# Reading a minibinder's interface with a response regulator

The starting design was a helical minibinder of 89 residues, modelled with its first and fourth helices against a response regulator from Chloroflexota.

Target sequence: MKKILLIEDVADTVELVRRILTSRGYEFLHAPDAETGLRSALEFMPDLILLDLGLPDYDGQTLAGWIHNEKILLSTPLIAFTAWPEETAREMVNSYGFTGYISKPIVNVNAFVERVVSFIK

Starting binder: SPRPGMSGEDREAQRERLRRLFRLGRELEEKIMDELRRRRPSDEEAEAEMERIFEEVLPEFPEEDRPMVRSILDQDAFRKVILDMYRAQ

Computed backbone of the complex, before any changes:
């Protein structure tokens, strides 16, 4: 069973993503902040990380750098999950080494799942 | 389920390392941003000024923390976040 970690502090977003991913057979892991997120990634070794950029304790961009500084997480897809405009999100991917991005809000559940699946190895 | 072979001692040591990393990263960021706001370098000069500020604030950390503090500043993502925050003001 593939494991997906969502690092996100907005409860409504967390519950929506949990429902979508568990209904499609994924194990869903959740962390509400950057420190808990990095700890969970190291402990549980998810197959993909969805990372909100506006976390309460630290910027998601800095967390991305710290995730990449952990050798065992170097091959784990790291996806920016963001409401930012497409051009800004693309620049973020390039500047901070994200694998890709997925836009908020989720407007099409099937498209969201297809996008997530496209990043899983 | 946690990855295989990770003992309770390993998890506690990792938790402590991450606490330390996040604490030191926060302290370093605050010290650098406070000085950048005080000195007000131009956007072009900001990175060079950040380098000078770093050497001035490093001794304020306990000696045992300095290697980790230096490794934090050496990370490109950490540098970019600070510079982006400064230049956005």
């Amino acid at each position: 069973m593939k494991k997906i970690l969502l690092i996100e502090d907005v409860a409504d977003t967390v519950e929506l993503v949990r429902r979508i991913l568990t209904s499609r057979g994924y194990e869903f892991l959740h962390a509400p902040d950057a420190e808990t997120g990095l700890r969970s990634a190291l402990e549980f070794m998810p197959d993909l990380i969805l990372l909100d950029l506006g976390l309460p304790d630290y910027d998601g961009q800095t967390l991305a750098g710290w995730i990449h500084n952990e050798k065992i997480l170097l091959s784990t897809p790291l996806i920016a999950f963001t409401a930012w405009p497409e051009e800004t999100a693309r620049e973020m991917v390039n500047s901070y080494g994200f694998t890709g991005y997925i836009s908020k809000p989720i407007v099409n559940v099937n498209a969201f799942v297809e996008r997530v699946v496209s990043f899983i190895k | 389920s946690p990855r295989p072979g990770m003992s309770g001692e390993d998890r506690e040591a990792q938790r402590e390392r991450l606490r330390r990393l996040f604490r030191l990263g926060r302290e370093l960021e605050e010290k650098i941003m406070d000085e950048l706001r005080r000195r007000r370098p131009s956007d072009e000069e900001a990175e060079a000024e950040m380098e000078r500020i770093f050497e001035e604030v490093l001794p304020e950390f306990p000696e045992e923390d300095r290697p980790m503090v230096r490794s934090i500043l050496d990370q490109d993502a950490f540098r970019k976040v600070i510079l982006d925050m400064y230049r956005a003001q």

Helix 1 lay across the target's Leu38, Leu42, Tyr58 and Trp66, a hydrophobic patch bordered by charged residues. Helix 4 covered the target's Asp59, Thr62 and Tyr96, while the binder's N-terminal loop ran alongside target residues Leu42 to Met45.

All structures here, and all verdicts on whether binding rose, fell or held, came from computation rather than measurement. Each variant made one replacement in the template, meaning the best binder up to that point.

## 1. Leucine 21 to tyrosine

Leu21, on helix 1, rested against the target's Trp66. Tyrosine was predicted to weaken binding sharply. The binder could no longer be placed reliably, perhaps because the larger ring did not fit beside Trp66.

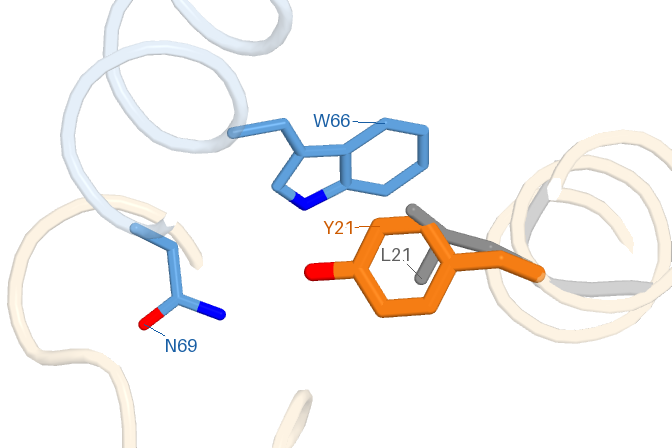
Leucine 21 (gray) to tyrosine (orange), overlaid on the template's pose, with target Trp66 and Asn69 in blue. Dashes in these pictures mark polar contacts in a single prediction; the text goes by what most predictions agree on, which may be fewer bonds.

## 2. Phenylalanine 22 to tryptophan

Phe22, also on helix 1, nestled among the target's Ala34, Glu35, Leu38, Tyr58 and Trp66. Computed binding went far down with tryptophan. No dependable pose emerged, suggesting that this pocket had little room for a double ring.

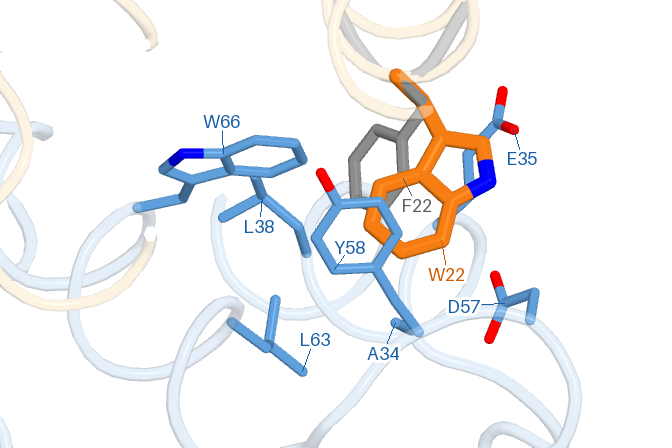
Phenylalanine 22 to tryptophan, overlaid on the template's pose near target Leu38, Tyr58 and Trp66.

## 3. Alanine 77 to glycine

On helix 4, Ala77 touched the target's Tyr96. Glycine brought a large drop in predicted binding and left the docking uncertain. Losing the methyl group probably cost both packing and helix stability.

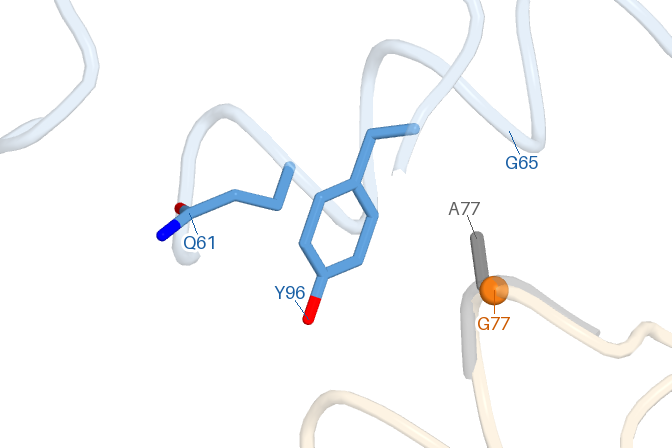
Alanine 77 to glycine, overlaid on the template's pose near target Gln61, Gly65 and Tyr96.

## 4. Phenylalanine 22 to arginine

This variant exchanged the binder's ring between target Leu38, Tyr58 and Trp66 for a long, charged side chain. It was predicted to weaken binding greatly, and gave no reliable complex. Burying a charge among hydrophobic neighbours was the likely penalty.

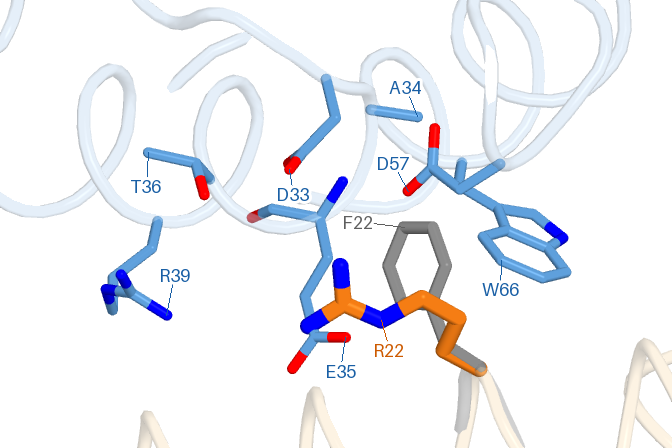
Phenylalanine 22 to arginine, overlaid on the template's pose near target Glu35, Asp57 and Trp66.

## 5. Leucine 73 to phenylalanine

Leu73, on helix 3, had no lasting contact with the target. With phenylalanine, computed binding went down and the pose became uncertain. Interface contacts did not explain this, though the ring may have disturbed the binder's own packing.

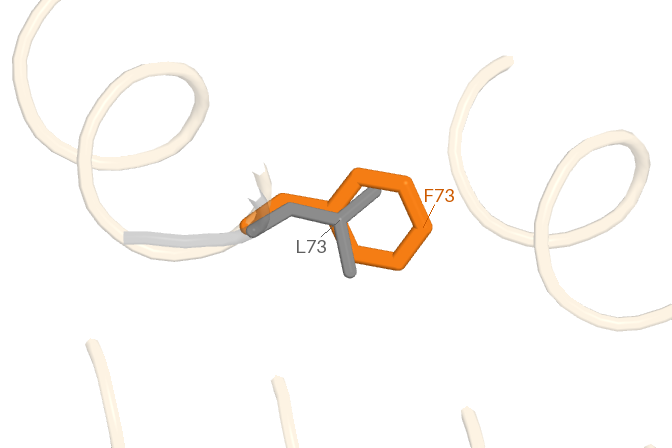
Leucine 73 to phenylalanine, overlaid on the template's pose, with no target residue near enough to draw.

## 6. Leucine 21 to methionine

The binder's leucine against target Trp66 became an unbranched, sulfur-containing residue. Predicted binding held steady, and the template kept leucine. Methionine also leaned on Trp66, presumably being flexible and hydrophobic enough to fill the same space.

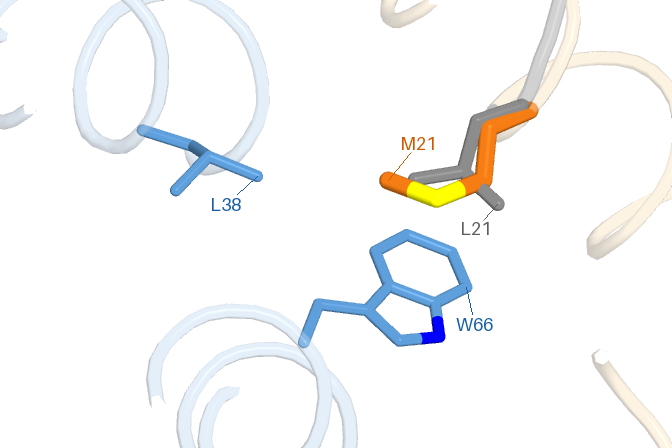
Leucine 21 to methionine, beside target Leu38 and Trp66.

## 7. Arginine 11 to tryptophan

Early in helix 1, Arg11 lay against the target's Glu43. The replacement was predicted to weaken binding. Without a trustworthy pose the cause was unclear, but the broad indole ring may have fitted poorly.

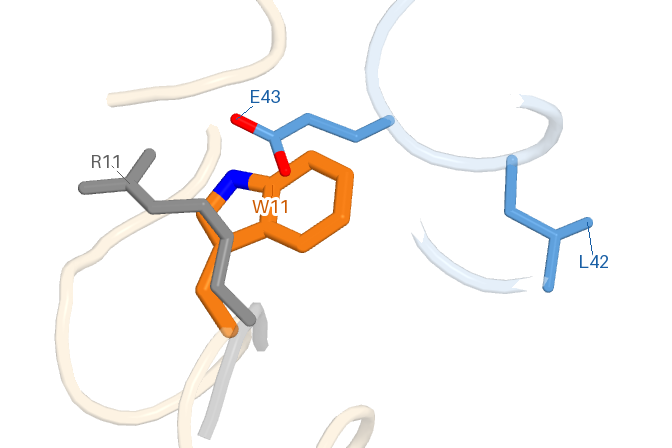
Arginine 11 to tryptophan, beside target Leu42 and Glu43.

## 8. Leucine 18 to valine

From helix 1, Leu18 reached the target's Leu38, Arg39 and Leu42. Computed binding went up with valine, and this variant became the template. Val18 touched only Leu38, while the binder's Ser1 gained a backbone hydrogen bond to target Glu27. A shorter side chain may have let the helix settle more comfortably, although the contacts alone did not establish that.

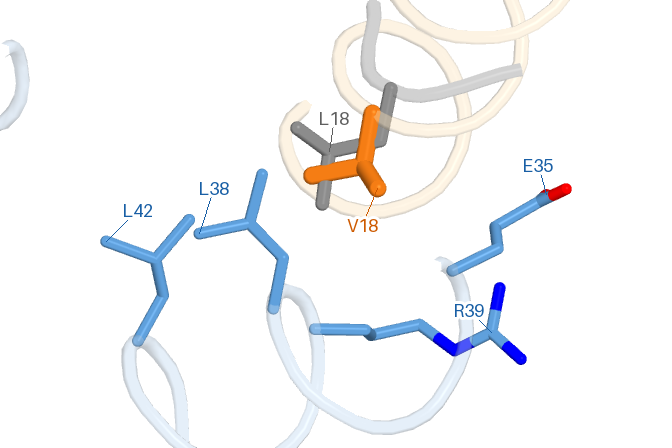
Leucine 18 to valine, among target Glu35, Leu38, Arg39 and Leu42.

## 9. Phenylalanine 22 to arginine, alongside Val18

In the new template, Phe22 still occupied the pocket lined by target Leu38, Tyr58 and Trp66. Arginine again sent computed binding far down, with no settled pose. Shortening nearby residue 18 apparently made the pocket no friendlier to charge.

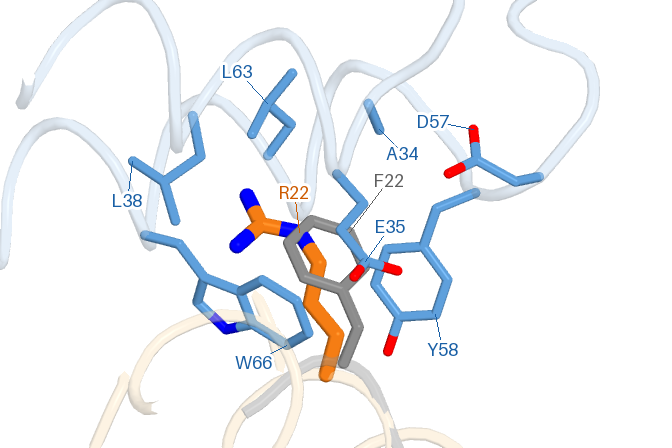
Phenylalanine 22 to arginine, overlaid on the template's pose near target Leu38, Tyr58 and Trp66.

## 10. Glutamine 75 to histidine

Gln75, in the loop before helix 4, formed a hydrogen bond with the target's Trp66. Histidine was predicted to weaken binding. It touched target Trp66 and Asn69 and hydrogen-bonded to the latter, but the bond to Trp66 disappeared, as did that from binder Ser1 to target Glu27. A rigid ring may have sat awkwardly here.

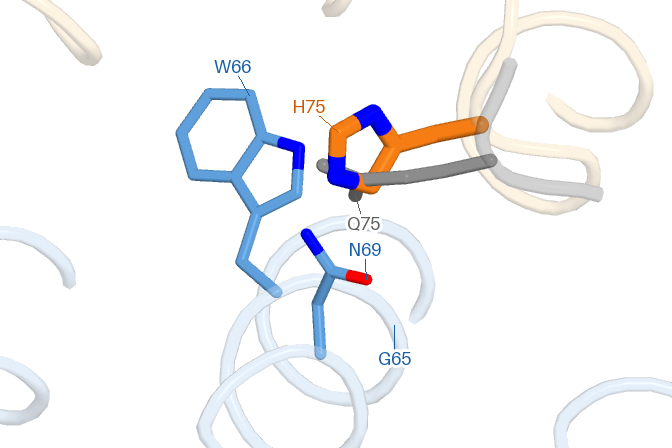
Glutamine 75 to histidine, beside target Gly65, Trp66 and Asn69.

## 11. Glutamine 75 to phenylalanine

The same glutamine, hydrogen-bonded to target Trp66, became phenylalanine. Computed binding fell steeply. The ring met target Trp66 and Asn69, binder Ile72 reached Trp66, and binder Arg26 gained a backbone hydrogen bond with target Tyr58. These additions apparently could not offset a bulky side chain with no hydrogen-bonding group.

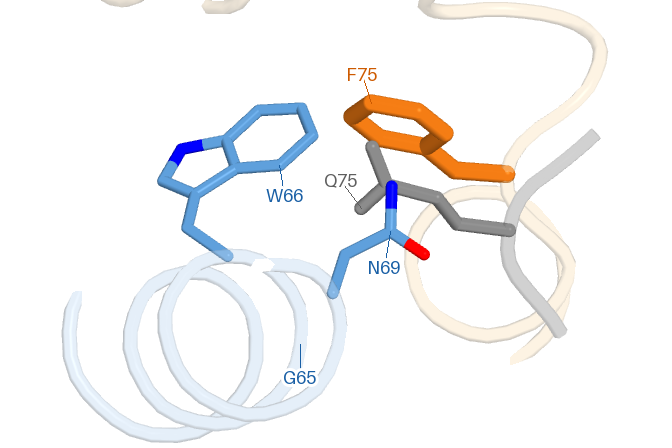
Glutamine 75 to phenylalanine, beside target Gly65, Trp66 and Asn69.

## 12. Lysine 80 to leucine

Lys80, on helix 4, lay along the target's Ser95 and Tyr96. Leucine left predicted binding about the same and was not kept. It retained the Tyr96 contact, suggesting that lysine's hydrocarbon stem mattered more than its charge.

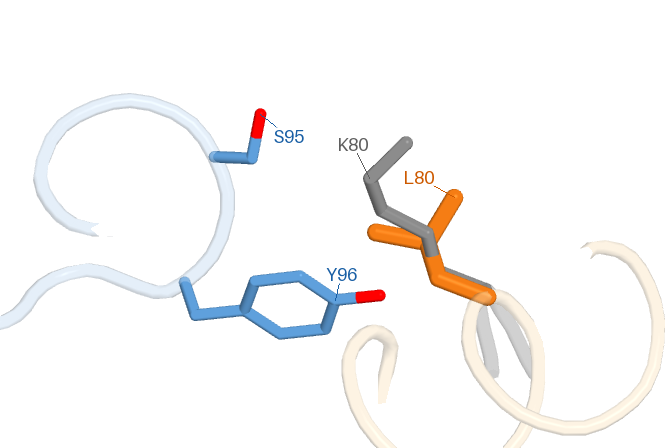
Lysine 80 to leucine, beside target Ser95 and Tyr96.

## 13. Leucine 21 to phenylalanine

Here phenylalanine took the place of the leucine facing target Trp66. The predicted loss of binding was large, and the binder's placement was unreliable. Since tyrosine had behaved alike, the ring itself was a likelier obstacle than tyrosine's hydroxyl.

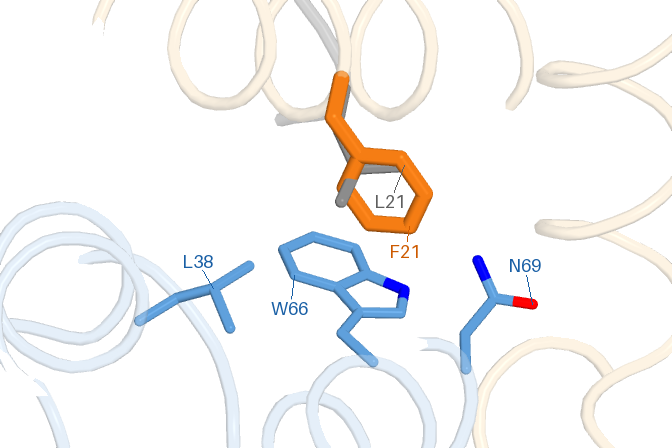
Leucine 21 to phenylalanine, beside target Leu38, Trp66 and Asn69.

## 14. Arginine 17 to lysine

Arg17, on helix 1, formed a salt bridge with the target's Glu70. Lysine was predicted to weaken binding severely, and no convincing pose remained. The charge was unchanged, so arginine's longer reach or forked hydrogen-bonding tip probably mattered.

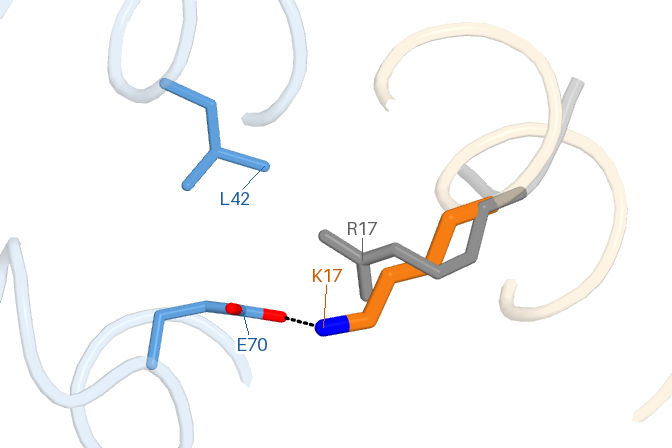
Arginine 17 to lysine, beside target Leu42 and Glu70.

## 15. Methionine 85 to lysine

Met85, late in helix 4, made no consistent contact with the target. Lysine was predicted to strengthen binding and joined Val18 in the template. It formed a salt bridge with target Asp59, which likely explained the gain: an idle position now complemented a nearby negative charge.

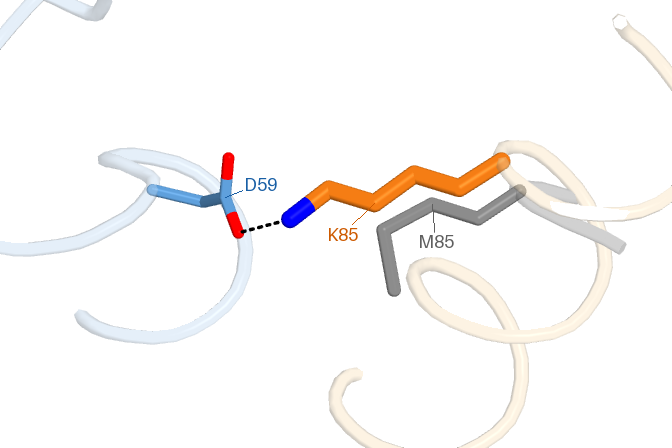
Methionine 85 to lysine, beside target Asp59.

## 16. Glutamine 14 to leucine

On helix 1, Gln14 touched the target's Leu42. Computed binding was essentially unchanged with leucine, so glutamine stayed. Leu14 spread across target Arg39, Leu42 and Glu43, and binder Met6 and Val18 added contacts. However, binder Arg15 lost a salt bridge to target Glu43, and binder Val81 parted from target Asp59. Gains and losses may have cancelled.

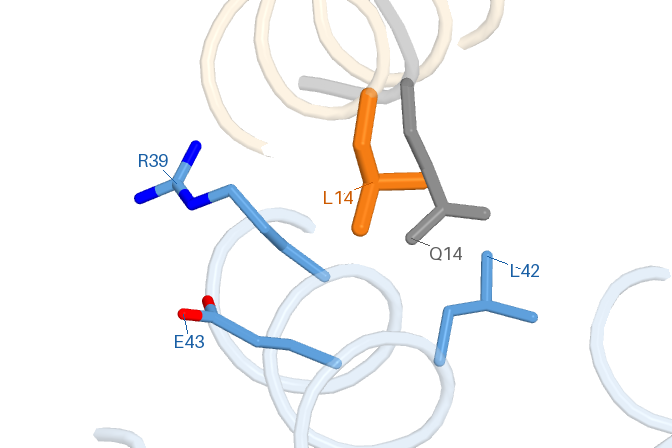
Glutamine 14 to leucine, beside target Arg39, Leu42 and Glu43.

## 17. Arginine 11 to tyrosine

The binder's arginine against target Glu43 became tyrosine. This made little difference to predicted binding and was not carried forward. Tyr11 kept the contact, so charge seemed dispensable here, and tryptophan's trouble more likely lay in its size or shape.

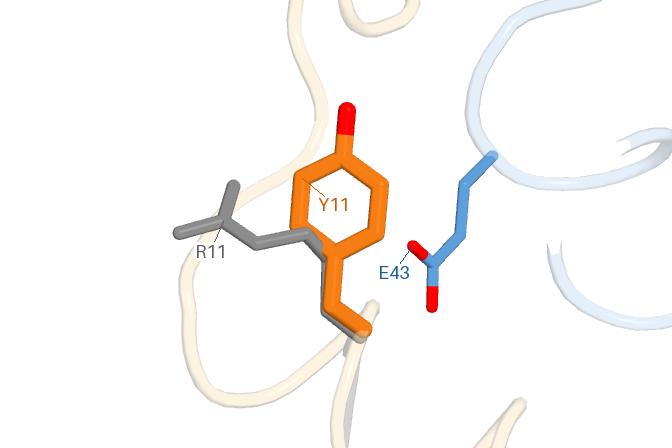
Arginine 11 to tyrosine, beside target Glu43.

## 18. Glutamine 75 to threonine

Threonine replaced the loop glutamine that hydrogen-bonded to target Trp66. Computed binding went up, and Thr75 entered the template. It tucked against target Gly65 and Trp66 and hydrogen-bonded to Asn69. Histidine had also bonded to Asn69, so threonine's advantage probably came from pairing that bond with a compact shape.

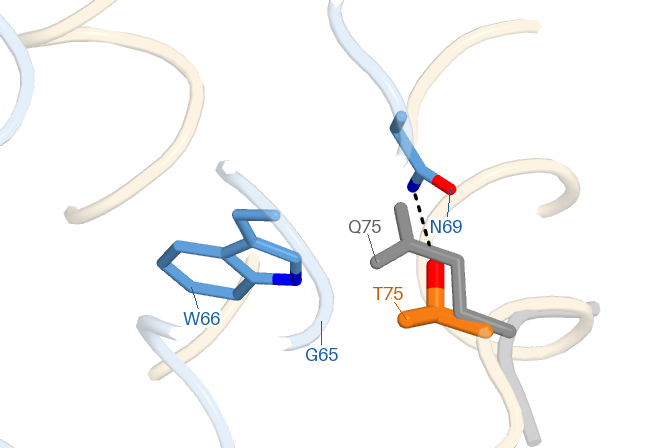
Glutamine 75 to threonine, beside target Gly65, Trp66 and Asn69.

## 19. Arginine 15 to tyrosine

Arg15, on helix 1, rested on the target's Arg39 and formed a salt bridge with its Glu43. Predicted binding stayed level with tyrosine, and the template kept arginine. Tyr15 touched both residues and hydrogen-bonded to Glu43, while binder Ile72 and Phe78 reached target Trp66. Together these may have made up for the salt bridge.

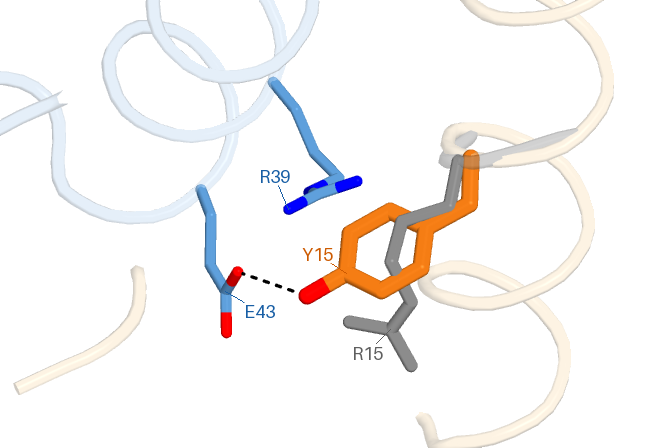
Arginine 15 to tyrosine, beside target Arg39 and Glu43.

## The final design

Variant 18 was the best overall, combining leucine 18 to valine, methionine 85 to lysine and glutamine 75 to threonine. Its predicted binding was far stronger than the starting design's, and its interface was modelled with confidence.

Final binder: SPRPGMSGEDREAQRERVRRLFRLGRELEEKIMDELRRRRPSDEEAEAEMERIFEEVLPEFPEEDRPMVRSILDTDAFRKVILDKYRAQ

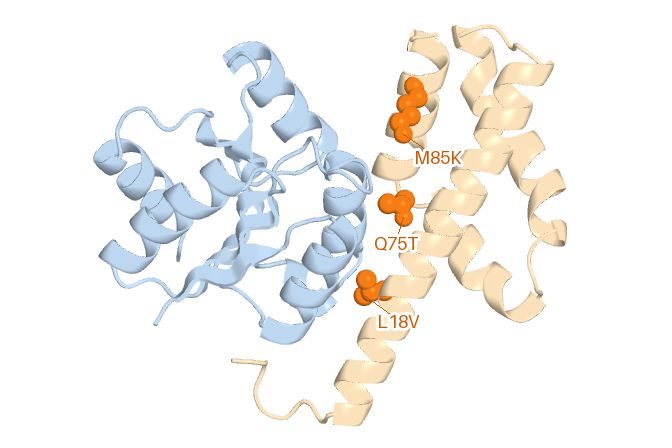
The final complex, with the target pale blue, the binder pale orange and the side chains that differ from the start as orange spheres.

## What this target wants from a binder

The predictions favored a closely fitted hydrophobic centre on helix 1: phenylalanine at 22 among target Leu38, Tyr58 and Trp66, leucine or methionine at 21 against Trp66, and valine over leucine at 18 against Leu38.

Around that centre, they favored arginine at 17 for target Glu70, lysine at 85 for target Asp59, a small, polar threonine at 75 for target Trp66 and Asn69, and alanine at 77 against target Tyr96. Binder positions 11 and 15 tolerated tyrosine, and 14 and 80 tolerated leucine, without a computed gain.

The predictions argued against aromatic rings at binder positions 21 and 75, tryptophan or arginine at 22, lysine at 17, glycine at 77, tryptophan at 11 and phenylalanine at 73. On this surface, a side chain's shape and chemistry appeared to be a better guide to predicted binding than how much of the target it touched.